# Designing a minibinder against a Terrabacteria transposase

The target is a transposase from the Terrabacteria group, possibly a single domain of it: MPEAYPEEFRRRAVELVRSGGQLFARIAKDLGVHESTLGNWAGCADVDEGRREGVSSQERKELVELRRRNRVLETENEILRKASAYFAGENVLPK

The starting binder, our initial template: SNPYAGLSRAERERLLRRMTGEFQALLARAGRALDRLRRMIAGYEAAPSERREREIEELQDEIFRMRDELEAMFENMLLVMQ

Modelled complex:
């Protein structure tokens, strides 16, 4: 899910969850966010801060870049495959 | 200048077929490396580590080098066709 909220708002929301003074559902309702969104923010913060195992925010950014480079390579390979089929044809040399 | 300009038509046909075979073989090798790369990226997502990231980047760089070789071969094949 793309981030639609400022980093400061998310950080404050996580602080409220961690204070332990309110029910999770109540915090989500008061902030106007879905419970799954709030849970994701708290979980990401826990991973990034070392309280929970998982893929960190930095590791997710690295994954996005690795996938981007991979897509470039796959696209270029497909173009070369089509070019290869051209040369495999019988009538490629001039008359 | 064209290094193949002195070749007969028959010589050019023979050379182009050989170059096409070599091109297709390297392209198939790059394709297999891309299949492996896709699996390694899925493995990184499941269990990230600096070692896995480095291995992926090294394979990506190797495939980019194969792409550079393929492009150079393609340019030479075009010269044979002139």
């Amino acid at each position: 899910m793309p981030e639609a909220y400022p980093e400061e708002f998310r950080r404050r929301a996580v602080e409220l969850v961690r204070s332990g003074g309110q029910l999770f559902a109540r915090i989500a309702k008061d902030l106007g966010v879905h419970e799954s969104t709030l849970g994701n923010w708290a979980g990401c913060a826990d991973v990034d801060e070392g309280r929970r195992e998982g893929v960190s925010s930095q590791e997710r950014k690295e994954l996005v870049e690795l996938r981007r480079r991979n897509r470039v390579l796959e696209t270029e390979n497909e173009i070369l495959r089509k070019a290869s089929a051209y040369f495999a044809g019988e009538n490629v040399l001039p008359k | 200048s064209n290094p193949y300009a002195g070749l007969s038509r028959a010589e050019r046909e023979r050379l182009l077929r050989r170059m096409t075979g070599e091109f297709q073989a390297l392209l198939a090798r790059a394709g297999r490396a891309l299949d492996r790369l896709r699996r390694m990226i899925a493995g990184y997502e499941a269990a990230p580590s600096e070692r896995r990231e480095r291995e992926i980047e090294e394979l990506q760089d190797e495939i980019f080098r194969m792409r550079d070789e393929l492009e150079a071969m393609f340019e030479n094949m075009l010269l044979v066709m002139q």

Every structure here is predicted, and every outcome comes from comparing computed interfaces, not from measurement.

## Along the two binder helices

What happens with Ile41Leu and Tyr44Glu, where the isoleucine rests on target Asn70 and the tyrosine on target Leu63 and Leu66? The modelled interaction gets weaker, and the template stays. No reliable pose emerges, though a charged glutamate plausibly suits those leucines poorly.

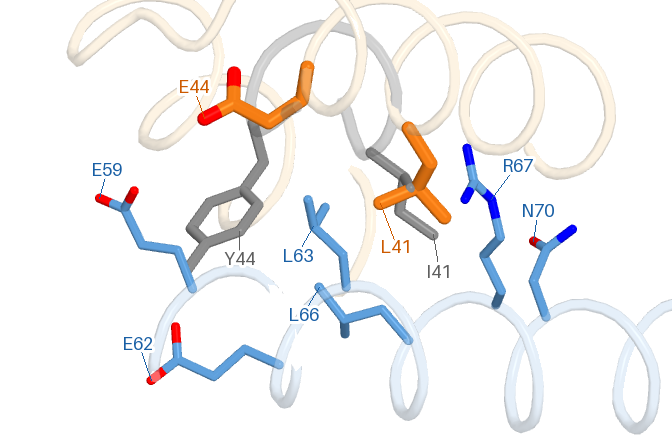
Ile41Leu and Tyr44Glu near target Leu63, Leu66 and Asn70, with old side chains gray, new ones orange and target residues blue. Here and below, any dashes link polar atoms that lie close in one sampled model; a bond that most other predictions lack is treated as absent in the text.

Does Leu78Lys matter, given that the leucine only grazes target Phe87? The prediction hardly moves, so leucine remains. Lysine grazes the same ring, suggesting a peripheral position.

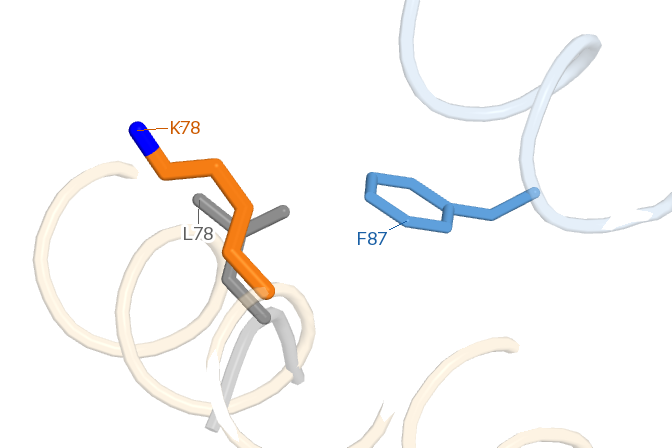
Leu78Lys beside target Phe87.

How do Glu13Phe, Phe23Ile and Met81Leu fare together? The glutamate touches target Leu93, the phenylalanine target Leu80 and Ser84, and the methionine target Tyr86, Phe87 and Val92. The trio is predicted to destabilize the complex and is dropped. The binder cannot be placed with confidence, so contacts cannot identify the cause.

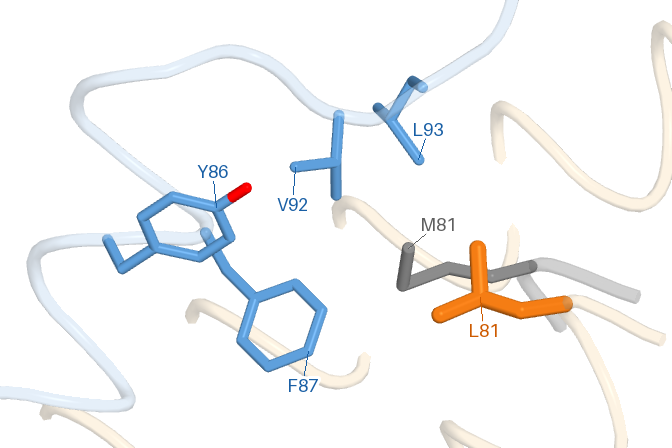
Met81Leu among target Tyr86, Phe87, Val92 and Leu93.

What about Glu71Phe, at a second-helix position with no consistent target contact? The modelled interface improves, and this design becomes the template. The new ring lies against target Leu80, probably burying greasy surface that glutamate could not, although binder Leu34 loses contact with target Glu74.

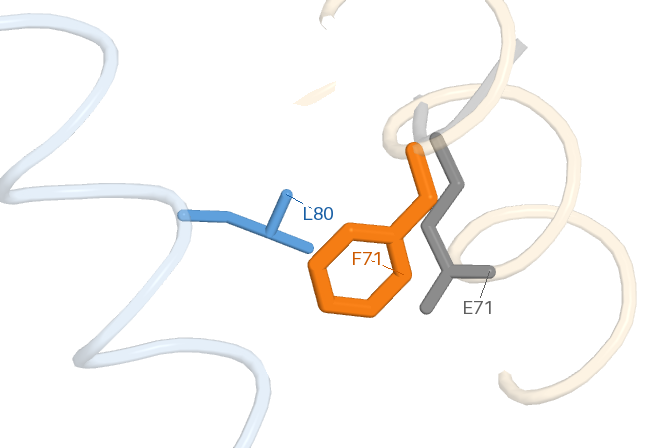
Glu71Phe beside target Leu80.

What follows from Leu16Ala and Ala30Gln in the first helix, where the leucine meets target Phe87, Val92 and Leu93 and the alanine brushes target Asn77? The modelled interaction is about as strong as before, and neither change is kept. Binder Ala16 has no steady contact and some nearby packing disappears, but Gln30 hydrogen-bonds to target Asn77. The effects may cancel, or both may be small.

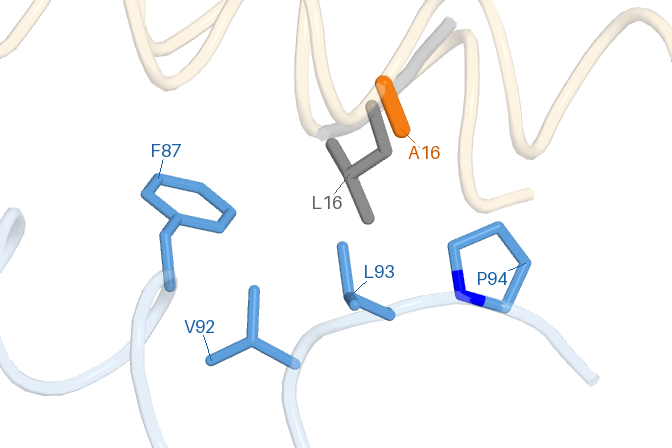
Leu16Ala near target Phe87, Val92 and Leu93.

How does the binder respond to Phe23Gln, replacing the ring that sits on target Leu80 and Ser84? The modelled interface deteriorates, so phenylalanine stays. Glutamine hydrogen-bonds to the serine but leaves the leucine, while binder Leu16 and Thr20 lose target Phe87, and binder Met81 loses target Tyr86. A polar bond apparently cannot replace this hydrophobic packing.

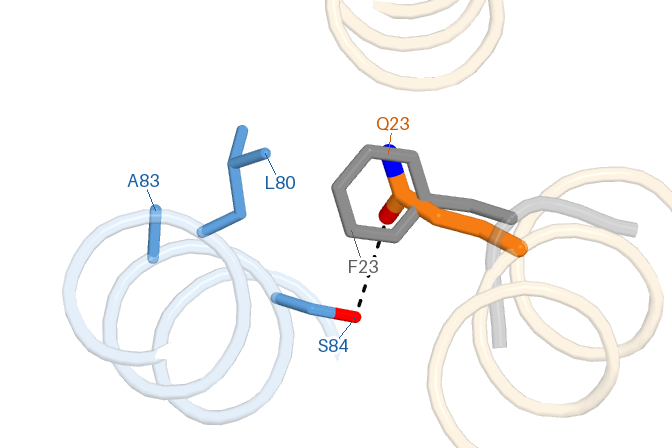
Phe23Gln near target Leu80, Ala83 and Ser84.

## The charged stretch and the hydrophobic end

What comes of pairing Glu57Arg with Phe74Ile in the second helix? The glutamate skims target Leu66 and Arg69, and the phenylalanine contacts target Ala83 and Phe87. The pair is predicted to stabilize the complex, and both changes enter the template. Binder Arg57 forms a salt bridge with target Glu62 and leans on target Leu66, despite the nearby positive charge of target Arg69. Isoleucine keeps the ring's partners. The salt bridge is a plausible cause, but neither change is tested alone.

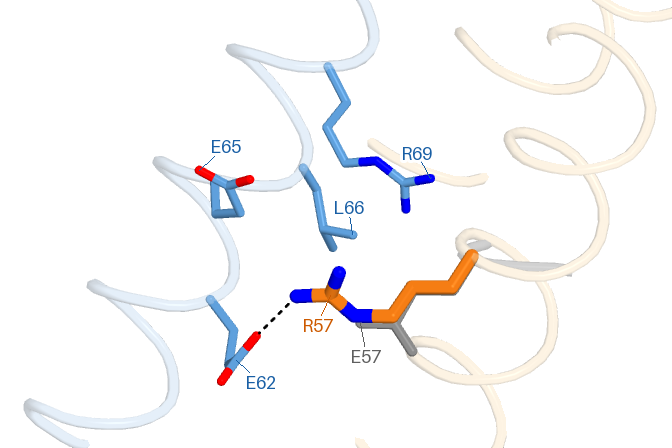
Edit Glu57Arg among target Glu62, Leu66 and Arg69.

Does Arg12Lys register, when this first-helix arginine scarcely reaches target Leu93? The modelled interaction holds level, and arginine is retained. Lysine settles against the leucine, but that contact seems to add little.

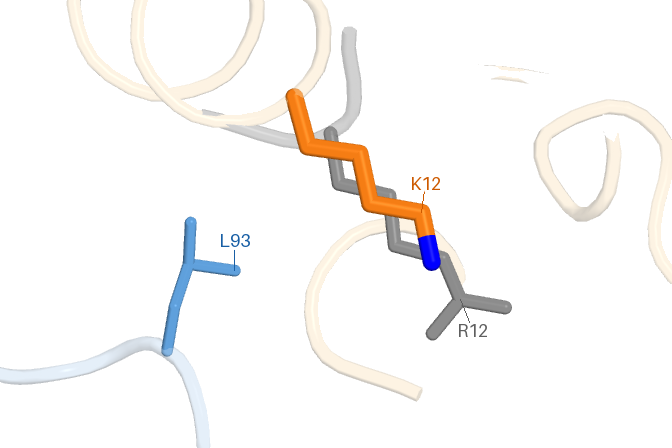
Arg12Lys beside target Leu93.

And Glu45Val, replacing a first-helix residue that touches target Leu63 and forms a salt bridge with target Arg67? Predicted stability is much the same, so the template stands. Valine keeps only the leucine contact, which suggests the bridge is dispensable.

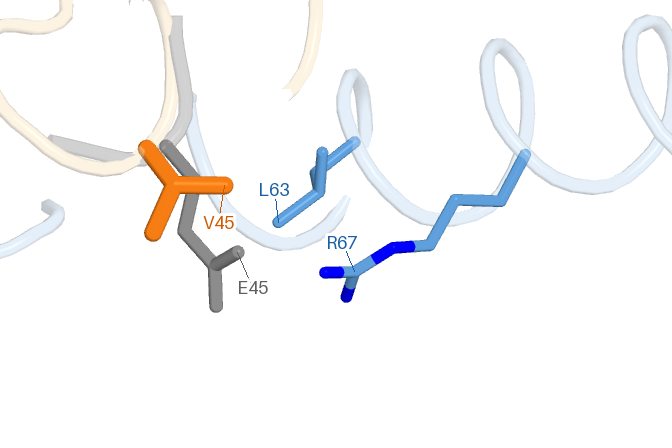
Glu45Val near target Leu63 and Arg67.

What if Arg12Lys, at the fringe of target Leu93, returns with Glu53Ala, which removes a negative charge lying against target Glu62? The modelled interface is no better or worse, and neither change carries forward. Both new residues touch those respective partners; binder Tyr44 gains target Glu62, while binder Leu37 loses target Asn70. Simply relieving this repulsion appears insufficient.

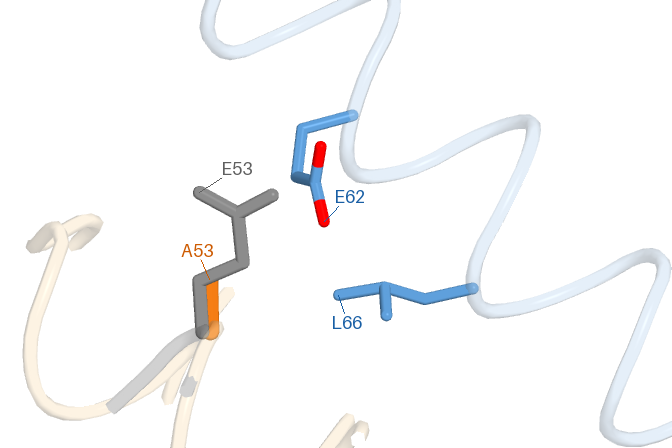
Glu53Ala near target Glu62 and Leu66.

## From the middle of the target helix toward its tail

How do Arg38Glu and Ile74Val play out, when the arginine forms a salt bridge with target Glu74 and the isoleucine meets target Ala83 and Phe87? The prediction stays roughly even, leaving the template as it is. Binder Glu38 now faces a like charge, and the smaller valine reaches only target Phe87. Neither lost contact seems essential.

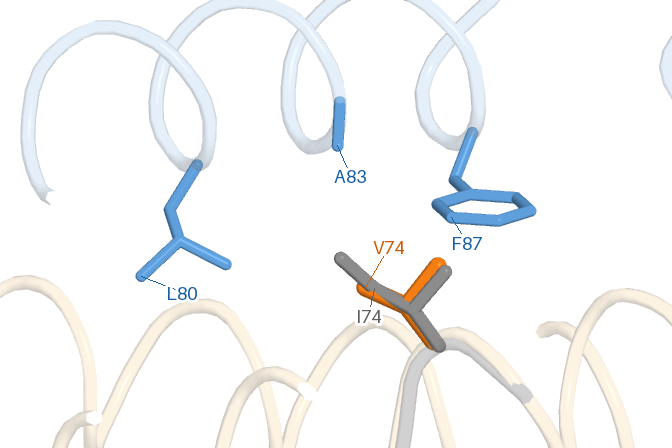
Ile74Val near target Leu80, Ala83 and Phe87.

What do Leu27Lys, Asp61Tyr and Met81Leu do together? The leucine lies against target Leu80 and Arg81, the aspartate pairs with target Arg69, and the methionine touches target Tyr86, Phe87 and Leu93. The modelled interaction gets much weaker, and the design is set aside. There is no trustworthy pose to inspect, but burying a lysine, losing a salt bridge or shortening the methionine's reach could each contribute.

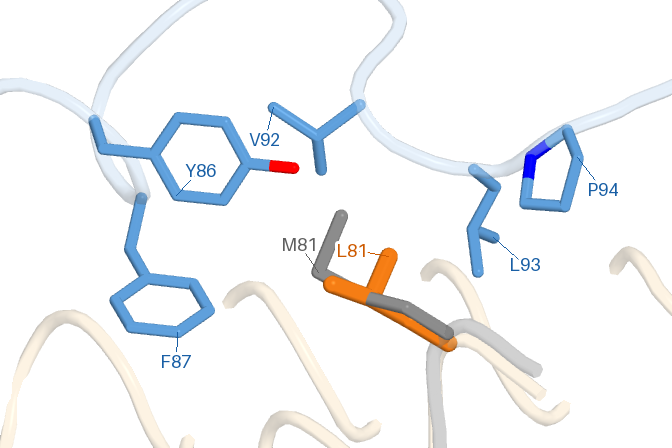
Met81Leu near target Tyr86, Phe87 and Leu93.

Where do Leu27Ala, Leu34Phe and Ile74Glu lead? In the template, these positions cover target Leu80 and Arg81, Leu73 and Asn77, and Ala83 and Phe87, respectively. The modelled interface deteriorates sharply, and all three are discarded. Alanine makes no steady contact, phenylalanine meets target Leu73 and Glu74, and glutamate retains only target Phe87. Binder Arg38 also loses its salt bridge. Missing bulk and a charge against a greasy surface are likely culprits, though their shares are unknown.

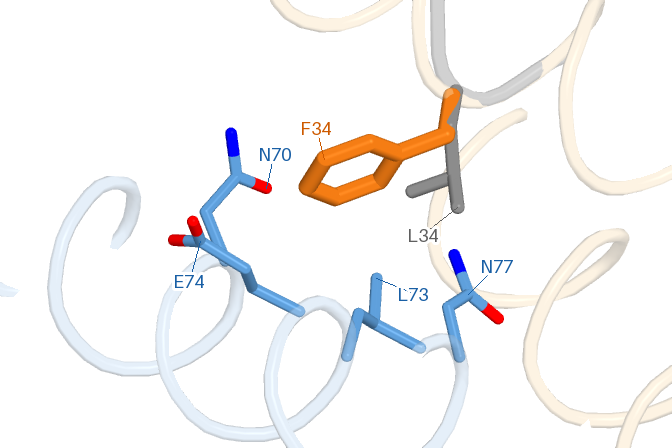
Leu34Phe among target Leu73, Glu74 and Asn77.

What is the effect of Gly31Tyr with Met77Thr, where the glycine has no regular partner and the methionine rests on target Phe87? Together they are predicted to destabilize the complex, so neither stays. Tyrosine hydrogen-bonds to target Asn77 and Glu78 and touches target Arg81. Threonine still reaches target Phe87, but binder Thr20 and Leu78 lose that ring, and binder Ile74 loses target Ala83. Looser packing there may outweigh the added bonds.

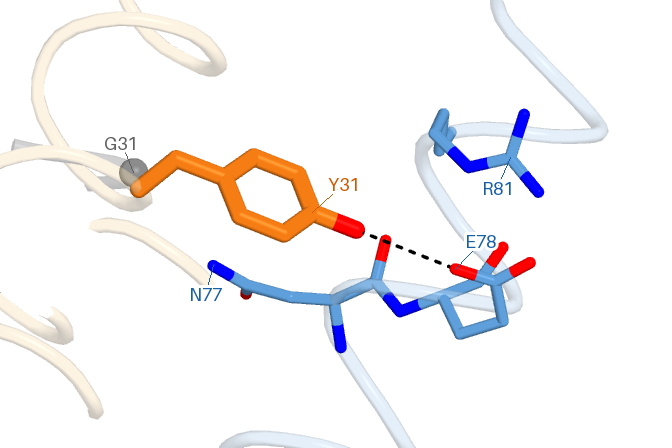
Gly31Tyr near target Asn77, Glu78 and Arg81.

What does Arg38Glu do alone, reversing the charge that pairs with target Glu74? The modelled interaction is essentially unchanged, and arginine remains. Two acids now sit close together, perhaps tolerated because water screens them.

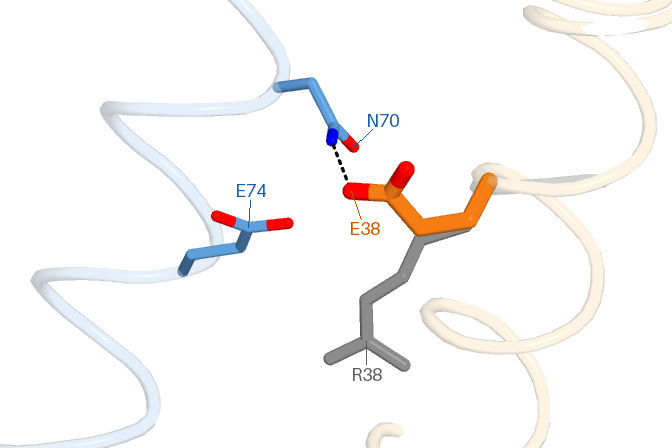
Arg38Glu near target Asn70 and Glu74.

## Around the binder's turn

How do Tyr44Gln, Glu53Asn and Ile63Ala combine? The tyrosine contacts target Leu63 and Leu66, the glutamate abuts target Glu62, and the isoleucine touches target Leu73. The modelled interaction gets stronger, and all three join the template. Binder Asn53 hydrogen-bonds to the backbone and side chain of target Glu59 and lies against target Glu62 and Leu66. Glutamine keeps target Leu63, alanine keeps target Leu73, and binder Pro48 gains target Arg60. Since alanine at binder position 53 made little difference, the new hydrogen bonds may matter more than charge removal, though no single change can take the credit.

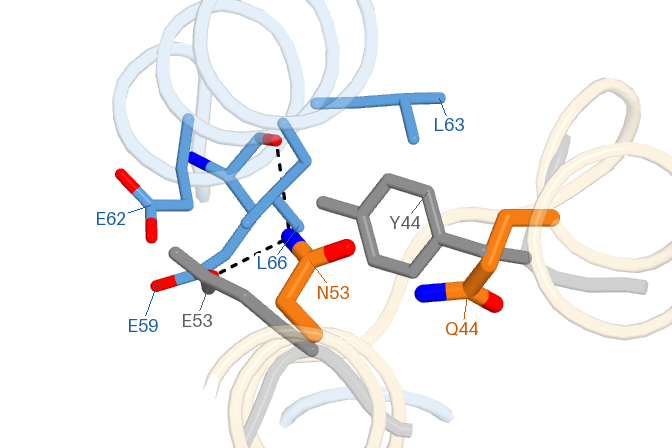
Glu53Asn and Tyr44Gln near target Glu59, Glu62, Leu63 and Leu66, with the old binder laid onto the new pose.

## The whole interface

The best design carries Tyr44Gln, Glu53Asn, Glu57Arg, Ile63Ala, Glu71Phe and Phe74Ile, and its confidently modelled interface is far better than the starting one: SNPYAGLSRAERERLLRRMTGEFQALLARAGRALDRLRRMIAGQEAAPSERRNREIRELQDEAFRMRDELFAMIENMLLVMQ

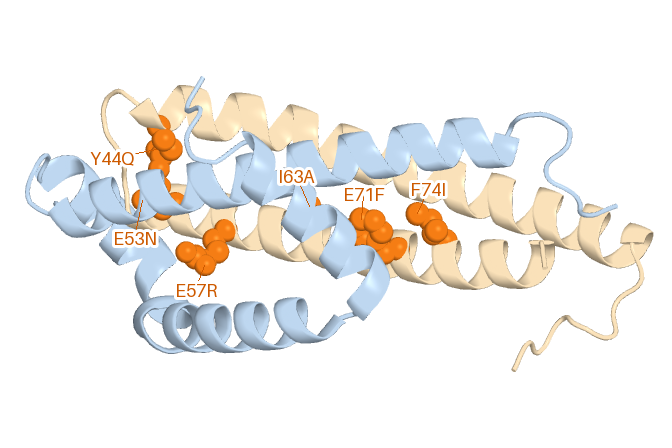
The whole complex, with the target pale blue, the binder pale orange and side chains that differ from the start as orange spheres.

The predictions favor hydrophobic cover over the target from Leu80 to Phe87. The clearest evidence is for phenylalanine at binder positions 23 and 71, both against target Leu80 and each tested alone. Combined changes suggest, less firmly, keeping binder Leu27, Met77 and Met81, with a nonpolar residue at 74.

Near the turn, they favor partners for the target's acids: binder Asn53 for target Glu59, and binder Arg57 for target Glu62, each seen only alongside other changes. The salt bridges from binder positions 38 and 45 appear optional.

The predictions disfavor polar glutamine at binder position 23, and designs that include charges at binder positions 27, 44 or 74, which face nonpolar target residues. Added hydrogen bonds do not seem to pay when they cost packing around target Leu80 and Phe87.